User: A leucine lies exposed on a strand of a bacterial phenylacetic acid degradation-related protein, and a designed nanobody is modelled over it. How do the two meet?

Target: MSVKQEKVLQALRRQVSEQPLAPKMGLDLIEVSPGRSKVTMQTGSWCLNILGGIHGTAIFALIDEAFQAACNAYGTVAVALNMTLTFHQAPQVGEVLTAAAQELHRGGRTATYLISVTDSENRLIATCQALAYRKKERLPFLPDDAA

Starting nanobody: QVQLQESGGGLVQAGGSLRLSCAASERLSSFLLVGWFRQGPGKEREFAAAIIWAFGDTYYADSVKGRFTISRDNDKNTVYLQMNSLKPDDTAVYYCAAVRSVPDSFPLTAGDFDYWGQGTQVTVSS

Co-folded model of the target and the binder:
């Protein structure tokens, strides 16, 4: 890993950790590299749906955090064009959920990603397939000497 | 306890076809990826094909692209490997494999998969 790449990842980790949503939802970026990430989310009563289970929007927020970290870890802006989510089973409230993202294919201006959400017992909670649009502009929060 | 069971192996002449099947003791839809690996004589187990169960997207090793087709049947809880234009180099034990979490990298390797069948022998005669 080059010095410039390390600076991109350091800046990305800081930006993710400082976003107000992350501490409110218990999101923690535990791994990131170009095209790859892992994020955890501590579940609890704050994210219950009307049936007393974990709200789908909380699971999506976890997925989106992993996706955005992975696709932006190259140092240029990437945004979501499409995200398709399948819920497999309900997790237990209080569980820590893990989203893992991996780039599958890199096209001209797009890239495809697979994201899985698992619980502490490695049960598959959700699967997401996502399409990123890659822009040429630098991430706005990078220091001048990072890219 | 997850059990995967391959079937459909056998002896075939070069240029011929075989279809492998893999049945599972639980719903294959509970896995992220389901696929096939093979191990030829004196070789390491290598990736052949995989399918993302929820979405149906497929991936192939370069050595089998255009000749092998992976497919799924959710109603029968079965994954298939259709092998056409077989060559003697395709002689191997073929393994069904599955995993619940995203792999560490592509291309896929055996280390990315957690659940394995016992294998079925495919022998391609010249």
């Amino acid at each position: 890993m080059s010095v410039k790449q390390e600076k991109v990842l350091q800046a990305l980790r800081r930006q993710v950790s400082e976003q107000p949503l992350a501490p409110k939802m218990g999101l923690d970026l535990i791994e990131v590299s170009p095209g790859r990430s892992k994020v955890t989310m501590q579940t609890g009563s704050w994210c219950l749906n009307i049936l007393g289970g974990i709200h789908g929007t909380a699971i999506f927020a976890l997925i989106d955090e992993a996706f955005q970290a992975a696709c932006n870890a190259y140092g240029t802006v990437a945004v979501a064009l499409n995200m398709t989510l399948t819920f497999h089973q309900a997790p237990q409230v209080g569980e820590v959920l893990t989203a893992a993202a991996q780039e599958l294919h890199r096209g001209g201006r797009t890239a495809t990603y697979l994201i899985s959400v698992t619980d502490s017992e490695n049960r598959l909670i959700a699967t997401c397939q996502a399409l990123a649009y890659r822009k040429k502009e630098r991430l706005p929060f990078l220091p001048d000497d990072a890219a | 306890q997850v059990q995967l069971q391959e079937s459909g192996g056998g002896l075939v002449q070069a240029g011929g076809s075989l279809r492998l099947s893999c049945a599972a003791s639980e719903r294959l839809s509970s896995f992220l990826l389901v696929g096939w690996f093979r191990q030829g004589p004196g070789k390491e187990r290598e990736f052949a094909a995989a399918i993302i169960w929820a979405f149906g997207d497929t991936y192939y090793a370069d050595s089998v692209k255009g000749r092998f087709t992976i497919s799924r049947d959710n109603d029968k809880n079965t994954v298939y490997l259709q092998m056409n234009s077989l060559k003697p180099d395709d002689t191997a034990v073929y393994y069904c494999a599955a995993v619940r979490s995203v792999p560490d990298s592509f291309p896929l390797t055996a280390g990315d998969f957690d659940y394995w069948g016992q294998g079925t022998q495919v022998t391609v005669s010249s």

Model: That leucine is the target's Leu114, with each chain numbered sequentially and no antibody scheme applied. The binder reaches it with Leu32 in CDR1, Ile52 in CDR2 and Val102 in CDR3. Nearby, the binder's Phe55 lies across the target's Thr84, Thr127, Cys128 and Gln129, while binder Asp104 forms a salt bridge with target Arg36. Every structure and binding outcome here is a computed prediction, with no measurement behind it.

User: If D57T were the only difference from the starting design, would binding remain the same?

Model: No, it is predicted to increase, and this mutant becomes the running best. In CDR2, both Asp57 and its replacement Thr57 hydrogen-bond to the target's Gln129. A compact, neutral hydroxyl may suit that amide better than a carboxylate, which is costlier to strip of water.

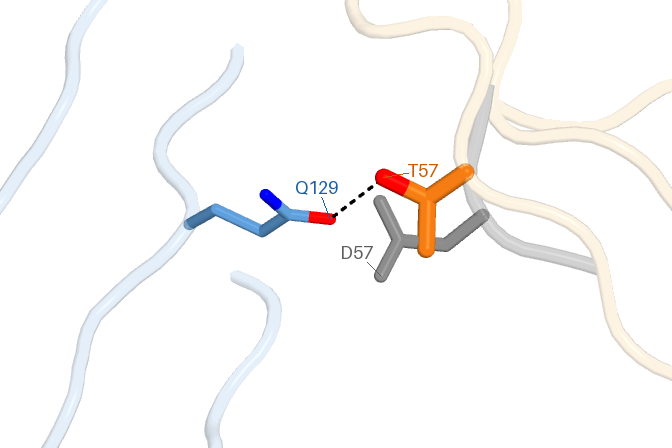
D57T is shown with the old side chain in gray, the new one in orange and the target's Gln129 in blue. Throughout, dashed lines are the polar contacts of just the one model drawn; a bond that most other predictions lack is treated as absent in the text.

User: Would A54M be a step backward for this binder?

Model: Yes, predicted binding worsens sharply, so Ala54 stays. This CDR2 alanine rests against the target's Thr86 and Thr127, whereas the methionine mutant cannot be placed reliably on the target. The long side chain probably needs more room than those threonines leave.

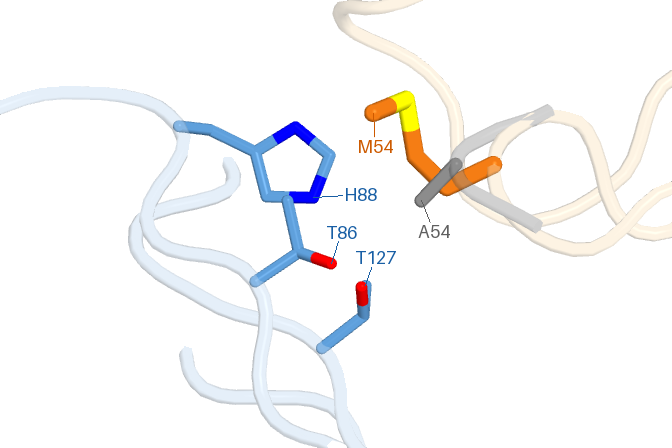
A54M is shown beside the target's Thr86, His88 and Thr127.

User: How would you describe the impact of Y59S on binding?

Model: Negligible, according to the prediction, and Tyr59 is retained. This CDR2 ring only grazes the target's Leu104 at this stage, and serine makes no lasting contact, so there seems to be little to lose.

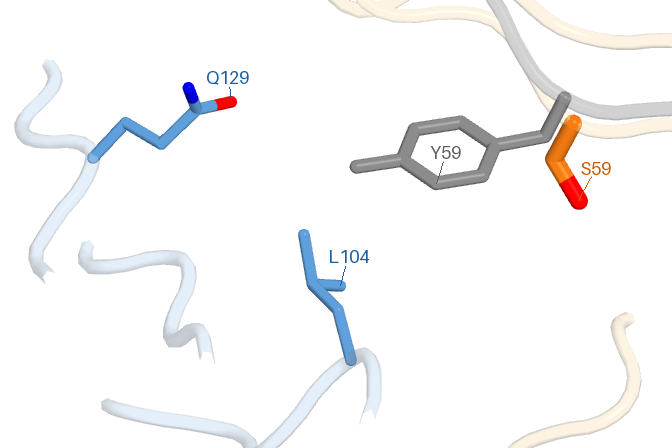
Y59S is shown with the target's Leu104 and Gln129.

User: If we introduced L32F, should we expect the binder to improve?

Model: No, expect a steep decline. The binder's Leu32 nestles among the target's Leu114, Ser116 and Thr127, and with phenylalanine no convincing complex emerges. Both residues are hydrophobic, which suggests that shape matters here. Leucine stays.

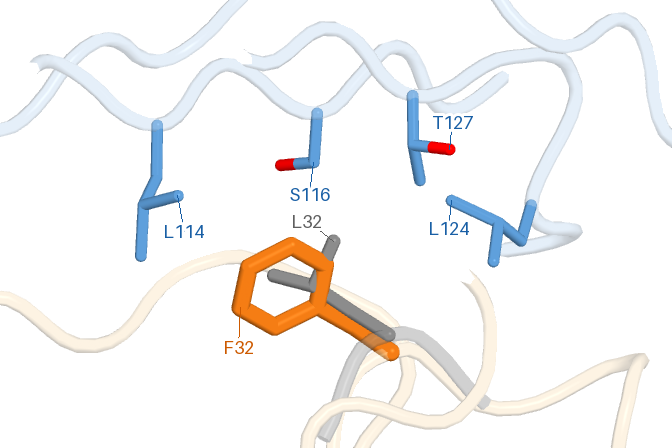
L32F is shown among the target's Leu114, Ser116, Leu124 and Thr127.

User: Does the P103E mutant gain or lose affinity compared with the running best?

Model: It loses a great deal of predicted affinity and is dropped. Pro103 in CDR3 only brushes the target's Arg36 and Gln102, yet glutamate leaves the binding mode uncertain. Such light contacts don't explain the loss, though proline's rigid ring may help shape the loop.

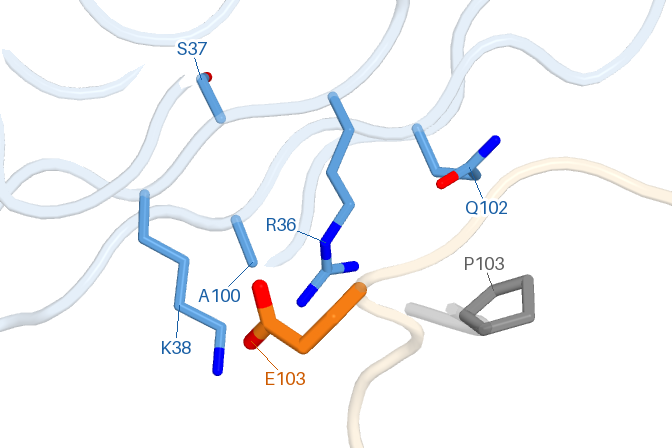
P103E is laid onto the earlier design's pose, near the target's Arg36, Lys38 and Gln102.

User: Would you expect F106Y to loosen this binder's hold on the target?

Model: No, the modelled hold is about the same, and Phe106 stays. This CDR3 ring leans on the target's Leu104. Tyrosine keeps that contact and also reaches the target's His105, without evident benefit.

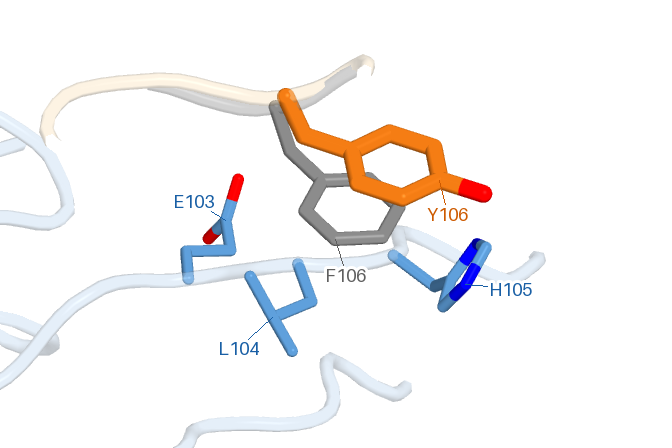
F106Y is shown beside the target's Glu103, Leu104 and His105.

User: If L32I/I52R/R100E were all that differed from the running best, would binding remain the same?

Model: No, it is predicted to fall greatly, so none of these is kept. The binder's Leu32 and Ile52 both cover the target's Leu114, and Arg100 in CDR3 lies against the target's Asn122. The mutant has no dependable placement. Altered branching, a charge beside a hydrophobic patch and a charge reversal could each hurt, but their effects cannot be separated.

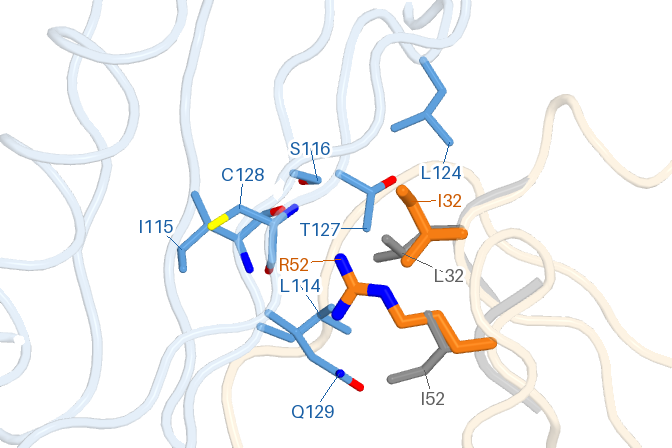
L32I/I52R is laid onto the earlier design's pose, with the target's Leu114, Ser116, Thr127 and Gln129.

User: Would V102A be a step backward?

Model: No, it is predicted to be a large step forward, and it joins D57T in the running best. Val102 in CDR3 presses against the target's Ala100, Gln102, Leu114, Ile115 and Ser116. Alanine keeps just the Ala100 contact and the backbone hydrogen bond to Ser116, while the binder's Pro103 now settles onto the target's Gln102. Valine may have been propping the loop away from the sheet, so touching more residues need not mean fitting better.

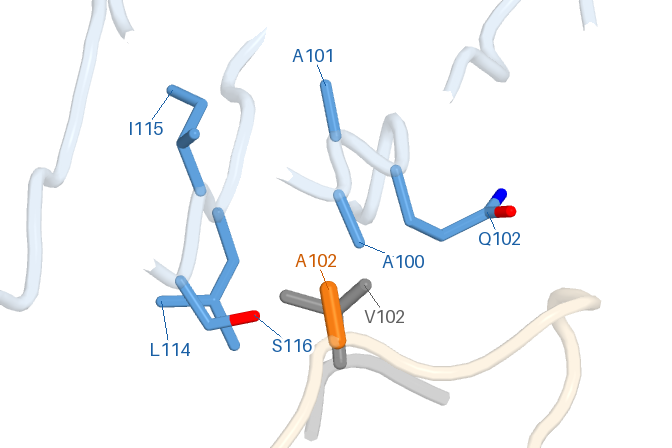
V102A is shown with the target's Ala100, Gln102, Leu114 and Ser116.

User: What impact would T57I have on binding?

Model: A strongly negative one in the prediction, so Thr57 stays. The binder's threonine hydrogen-bonds to the target's Gln129, which isoleucine merely skims. Both side chains branch near the backbone, so the lost hydroxyl is a likely cause.

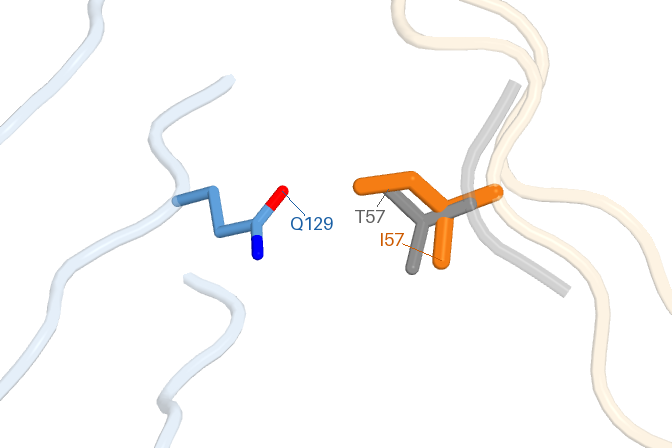
T57I is shown next to the target's Gln129.

User: Should we expect the binder to improve with L33V/Y59E/D104N?

Model: No, expect a large decline, leaving the running best as it is. In CDR1, Leu33 sits against the target's Leu114, which valine hardly reaches. The binder's Tyr59, now resting on target Leu104, gives way to a glutamate that hydrogen-bonds to target His105. In CDR3, replacing Asp104 removes salt bridges to the target's Arg36 and Lys38. New contacts from binder Ser101 to target Asn122 and from binder Phe106 to target His105 evidently don't compensate, and no single mutation can be blamed.

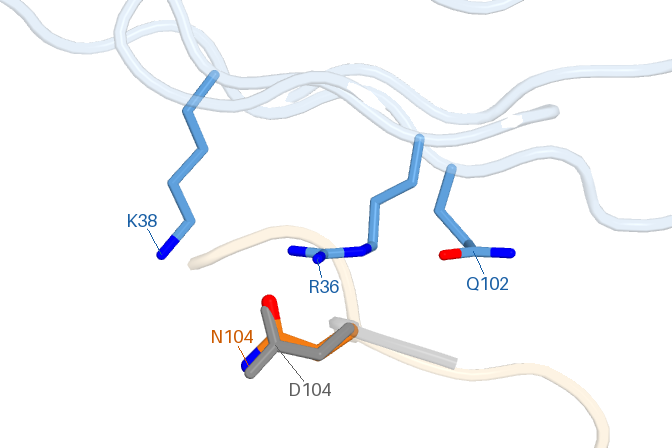
The D104N part of this mutant is shown with the target's Arg36, Lys38 and Gln102.

User: Explain whether L32H gains or loses affinity against the running best.

Model: It loses heavily in computed affinity and is set aside. The contacts of binder Leu32 with the target's Leu114, Ser116 and Thr127 give way to an ill-defined complex. Histidine is more polar than phenylalanine, but both are flat rings, which seem to fit this spot poorly.

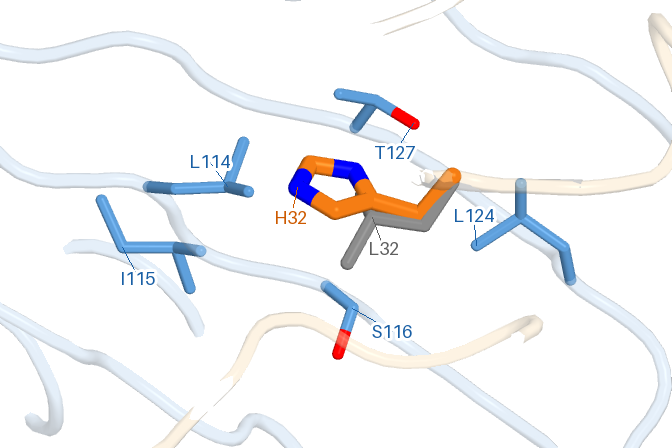
L32H is laid onto the earlier design's pose, beside the target's Leu114, Ser116 and Thr127.

User: Would you expect D104N alone to loosen the hold?

Model: No, the predicted hold is essentially unchanged, and Asp104 stays. Asparagine gives up the salt bridges to the target's Arg36 and Lys38 but hydrogen-bonds to Arg36, and binder Ser101 gains a hydrogen bond to target Asn122. The charge therefore looks dispensable, which points to L33V, Y59E or the combination as the trouble in L33V/Y59E/D104N.

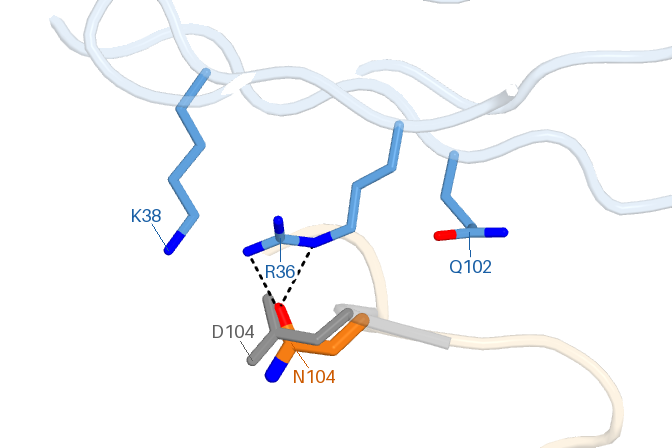
D104N is shown with the target's Arg36, Lys38 and Gln102.

User: With L32W/L33I/P103T as the only changes, would binding remain the same?

Model: No, predicted binding drops steeply, and nothing carries forward. The binder's Leu32 and Leu33 both meet the target's Leu114, and its Pro103 meets target Gln102, but the mutant finds no trustworthy pose. Tryptophan is a suspect, given the other rings tried there, although its effect isn't isolated.

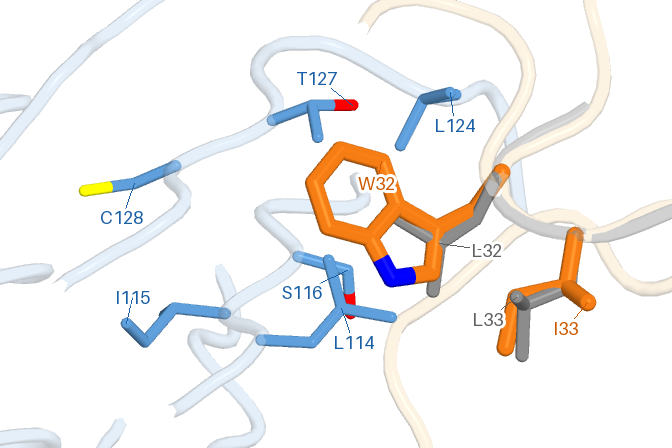
L32W/L33I is laid onto the earlier design's pose, with the target's Leu114, Ser116, Leu124 and Thr127.

User: Would A54V set this binder back?

Model: No, the prediction is more like standing still, so alanine remains. The binder's Ala54 touches the target's Thr127 in the running best, and valine adds the target's Thr86 and His88. There appears to be room for a small branched group, though not for methionine.

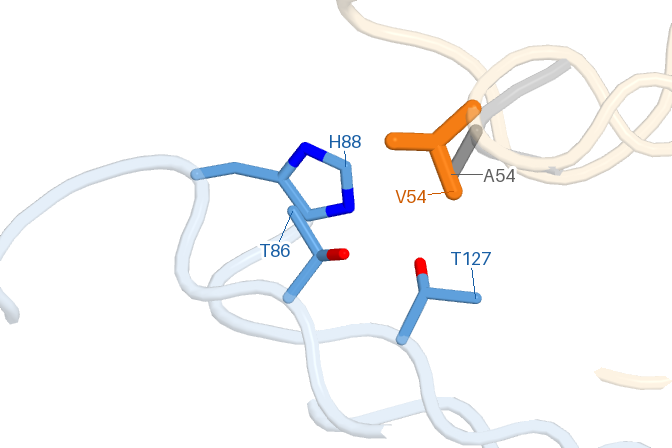
A54V is shown beside the target's Thr86, His88 and Thr127.

User: How would you describe the effect of T57N?

Model: Negative, going by the prediction, and threonine is kept. The hydrogen bond from binder Thr57 to target Gln129 fades to a glancing contact. Asparagine can form hydrogen bonds, so polarity alone seems insufficient, and the placement of the polar group probably matters.

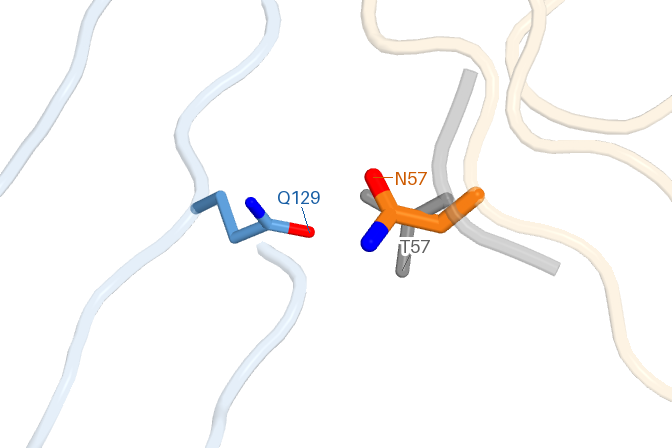
T57N is shown next to the target's Gln129.

User: If we introduced F31Y, should we expect an improvement?

Model: No, expect no meaningful change, and Phe31 stays. Either ring at this CDR1 position only brushes the target's Leu124. The mutant also shows a backbone hydrogen bond from binder Ser29 to target His88, with no apparent payoff.

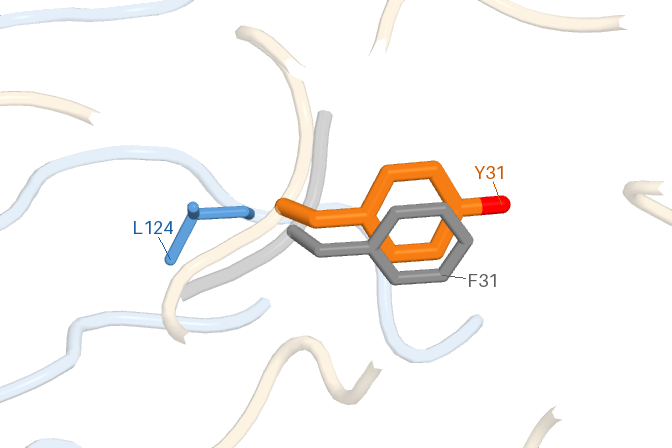
F31Y is shown near the target's Leu124.

User: Does I52V/T57S/S105T gain or lose affinity compared with the running best?

Model: It gains predicted affinity and becomes the running best. In CDR2, Val52 keeps isoleucine's contact with the target's Leu114, and Ser57 keeps the hydrogen bond to the target's Gln129. In CDR3, Thr105 grazes the target's Gln102, as serine did. The binder's Phe55 now also reaches target Leu85. Smaller side chains may let CDR2 sit closer, but the credit belongs to the mutations as a set.

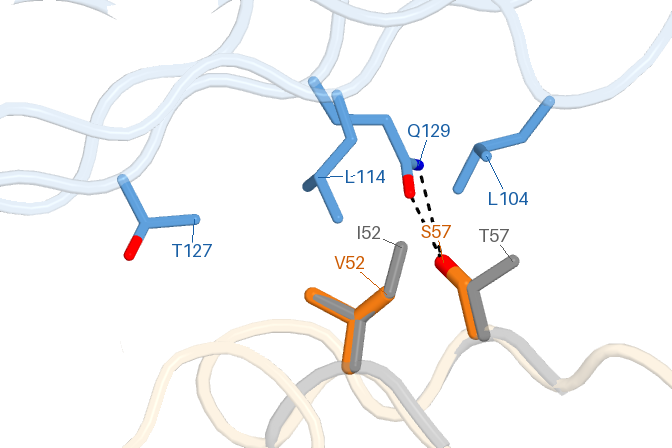
I52V/T57S is shown with the target's Leu104, Leu114, Thr127 and Gln129.

User: Would you expect T105V/F106Y/L108V to loosen the hold?

Model: Yes, the modelled hold loosens greatly, so these CDR3 mutations are discarded. Val105 skims the target's Gln102 as threonine did, Tyr106 keeps the ring contact with the target's Leu104, and Val108 loses leucine's faint touch on that same residue. These small shifts don't explain the loss. F106Y alone was neutral in an earlier background, which casts some suspicion on the valines or the combination.

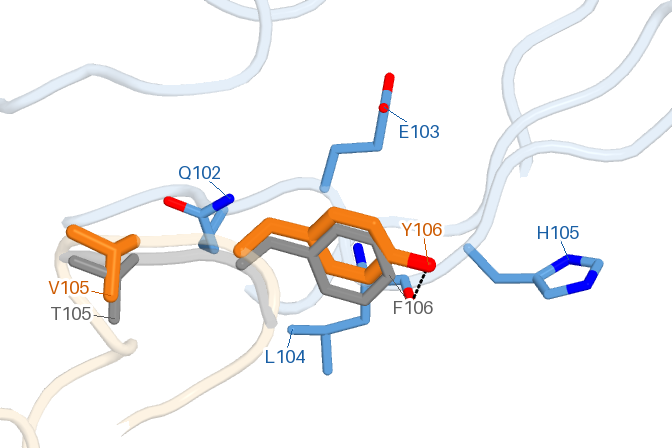
T105V/F106Y is shown with the target's Gln102, Glu103, Leu104 and His105.

User: Which design is best overall, and what does this target want from a binder?

Model: The best carries I52V/D57S/V102A/S105T and is predicted to bind far better than the start, with a confidently modelled interface.

Its sequence: QVQLQESGGGLVQAGGSLRLSCAASERLSSFLLVGWFRQGPGKEREFAAAIVWAFGSTYYADSVKGRFTISRDNDKNTVYLQMNSLKPDDTAVYYCAAVRSAPDTFPLTAGDFDYWGQGTQVTVSS

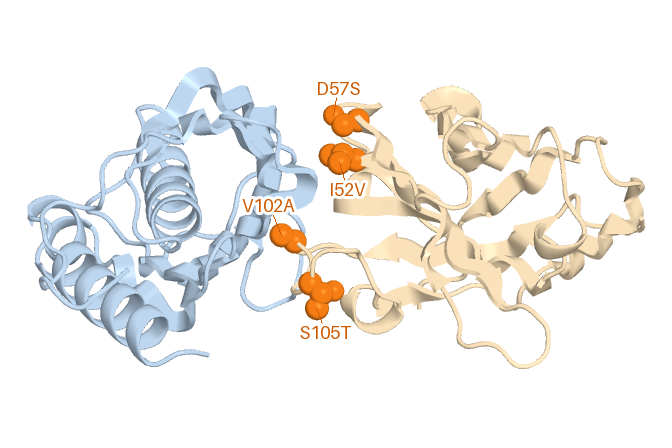
The whole final complex is shown with the target in pale blue, the binder in pale orange and the side chains that differ from the start as orange spheres.

The predictions favor aliphatic side chains around the target's Leu114, supplied by the binder's Leu32, Leu33 and Val52. Aromatic rings flank them, with binder Phe55 spanning the strands that carry target Thr84 and Thr127, and binder Tyr59 and Phe106 on target Leu104.

Small residues are favored where the loops meet the sheet: alanine at binder position 102, with its backbone hydrogen bond to target Ser116, alanine or valine at binder position 54, and a short hydroxyl side chain at binder position 57 for target Gln129. The binder's Pro103 rests on target Gln102, and either aspartate or asparagine at binder position 104 can partner target Arg36.

On the binder, the predictions argue against rings at 32, a long side chain at 54, isoleucine or asparagine at 57, and glutamate at 103. On this surface they favor a close fit over added bulk.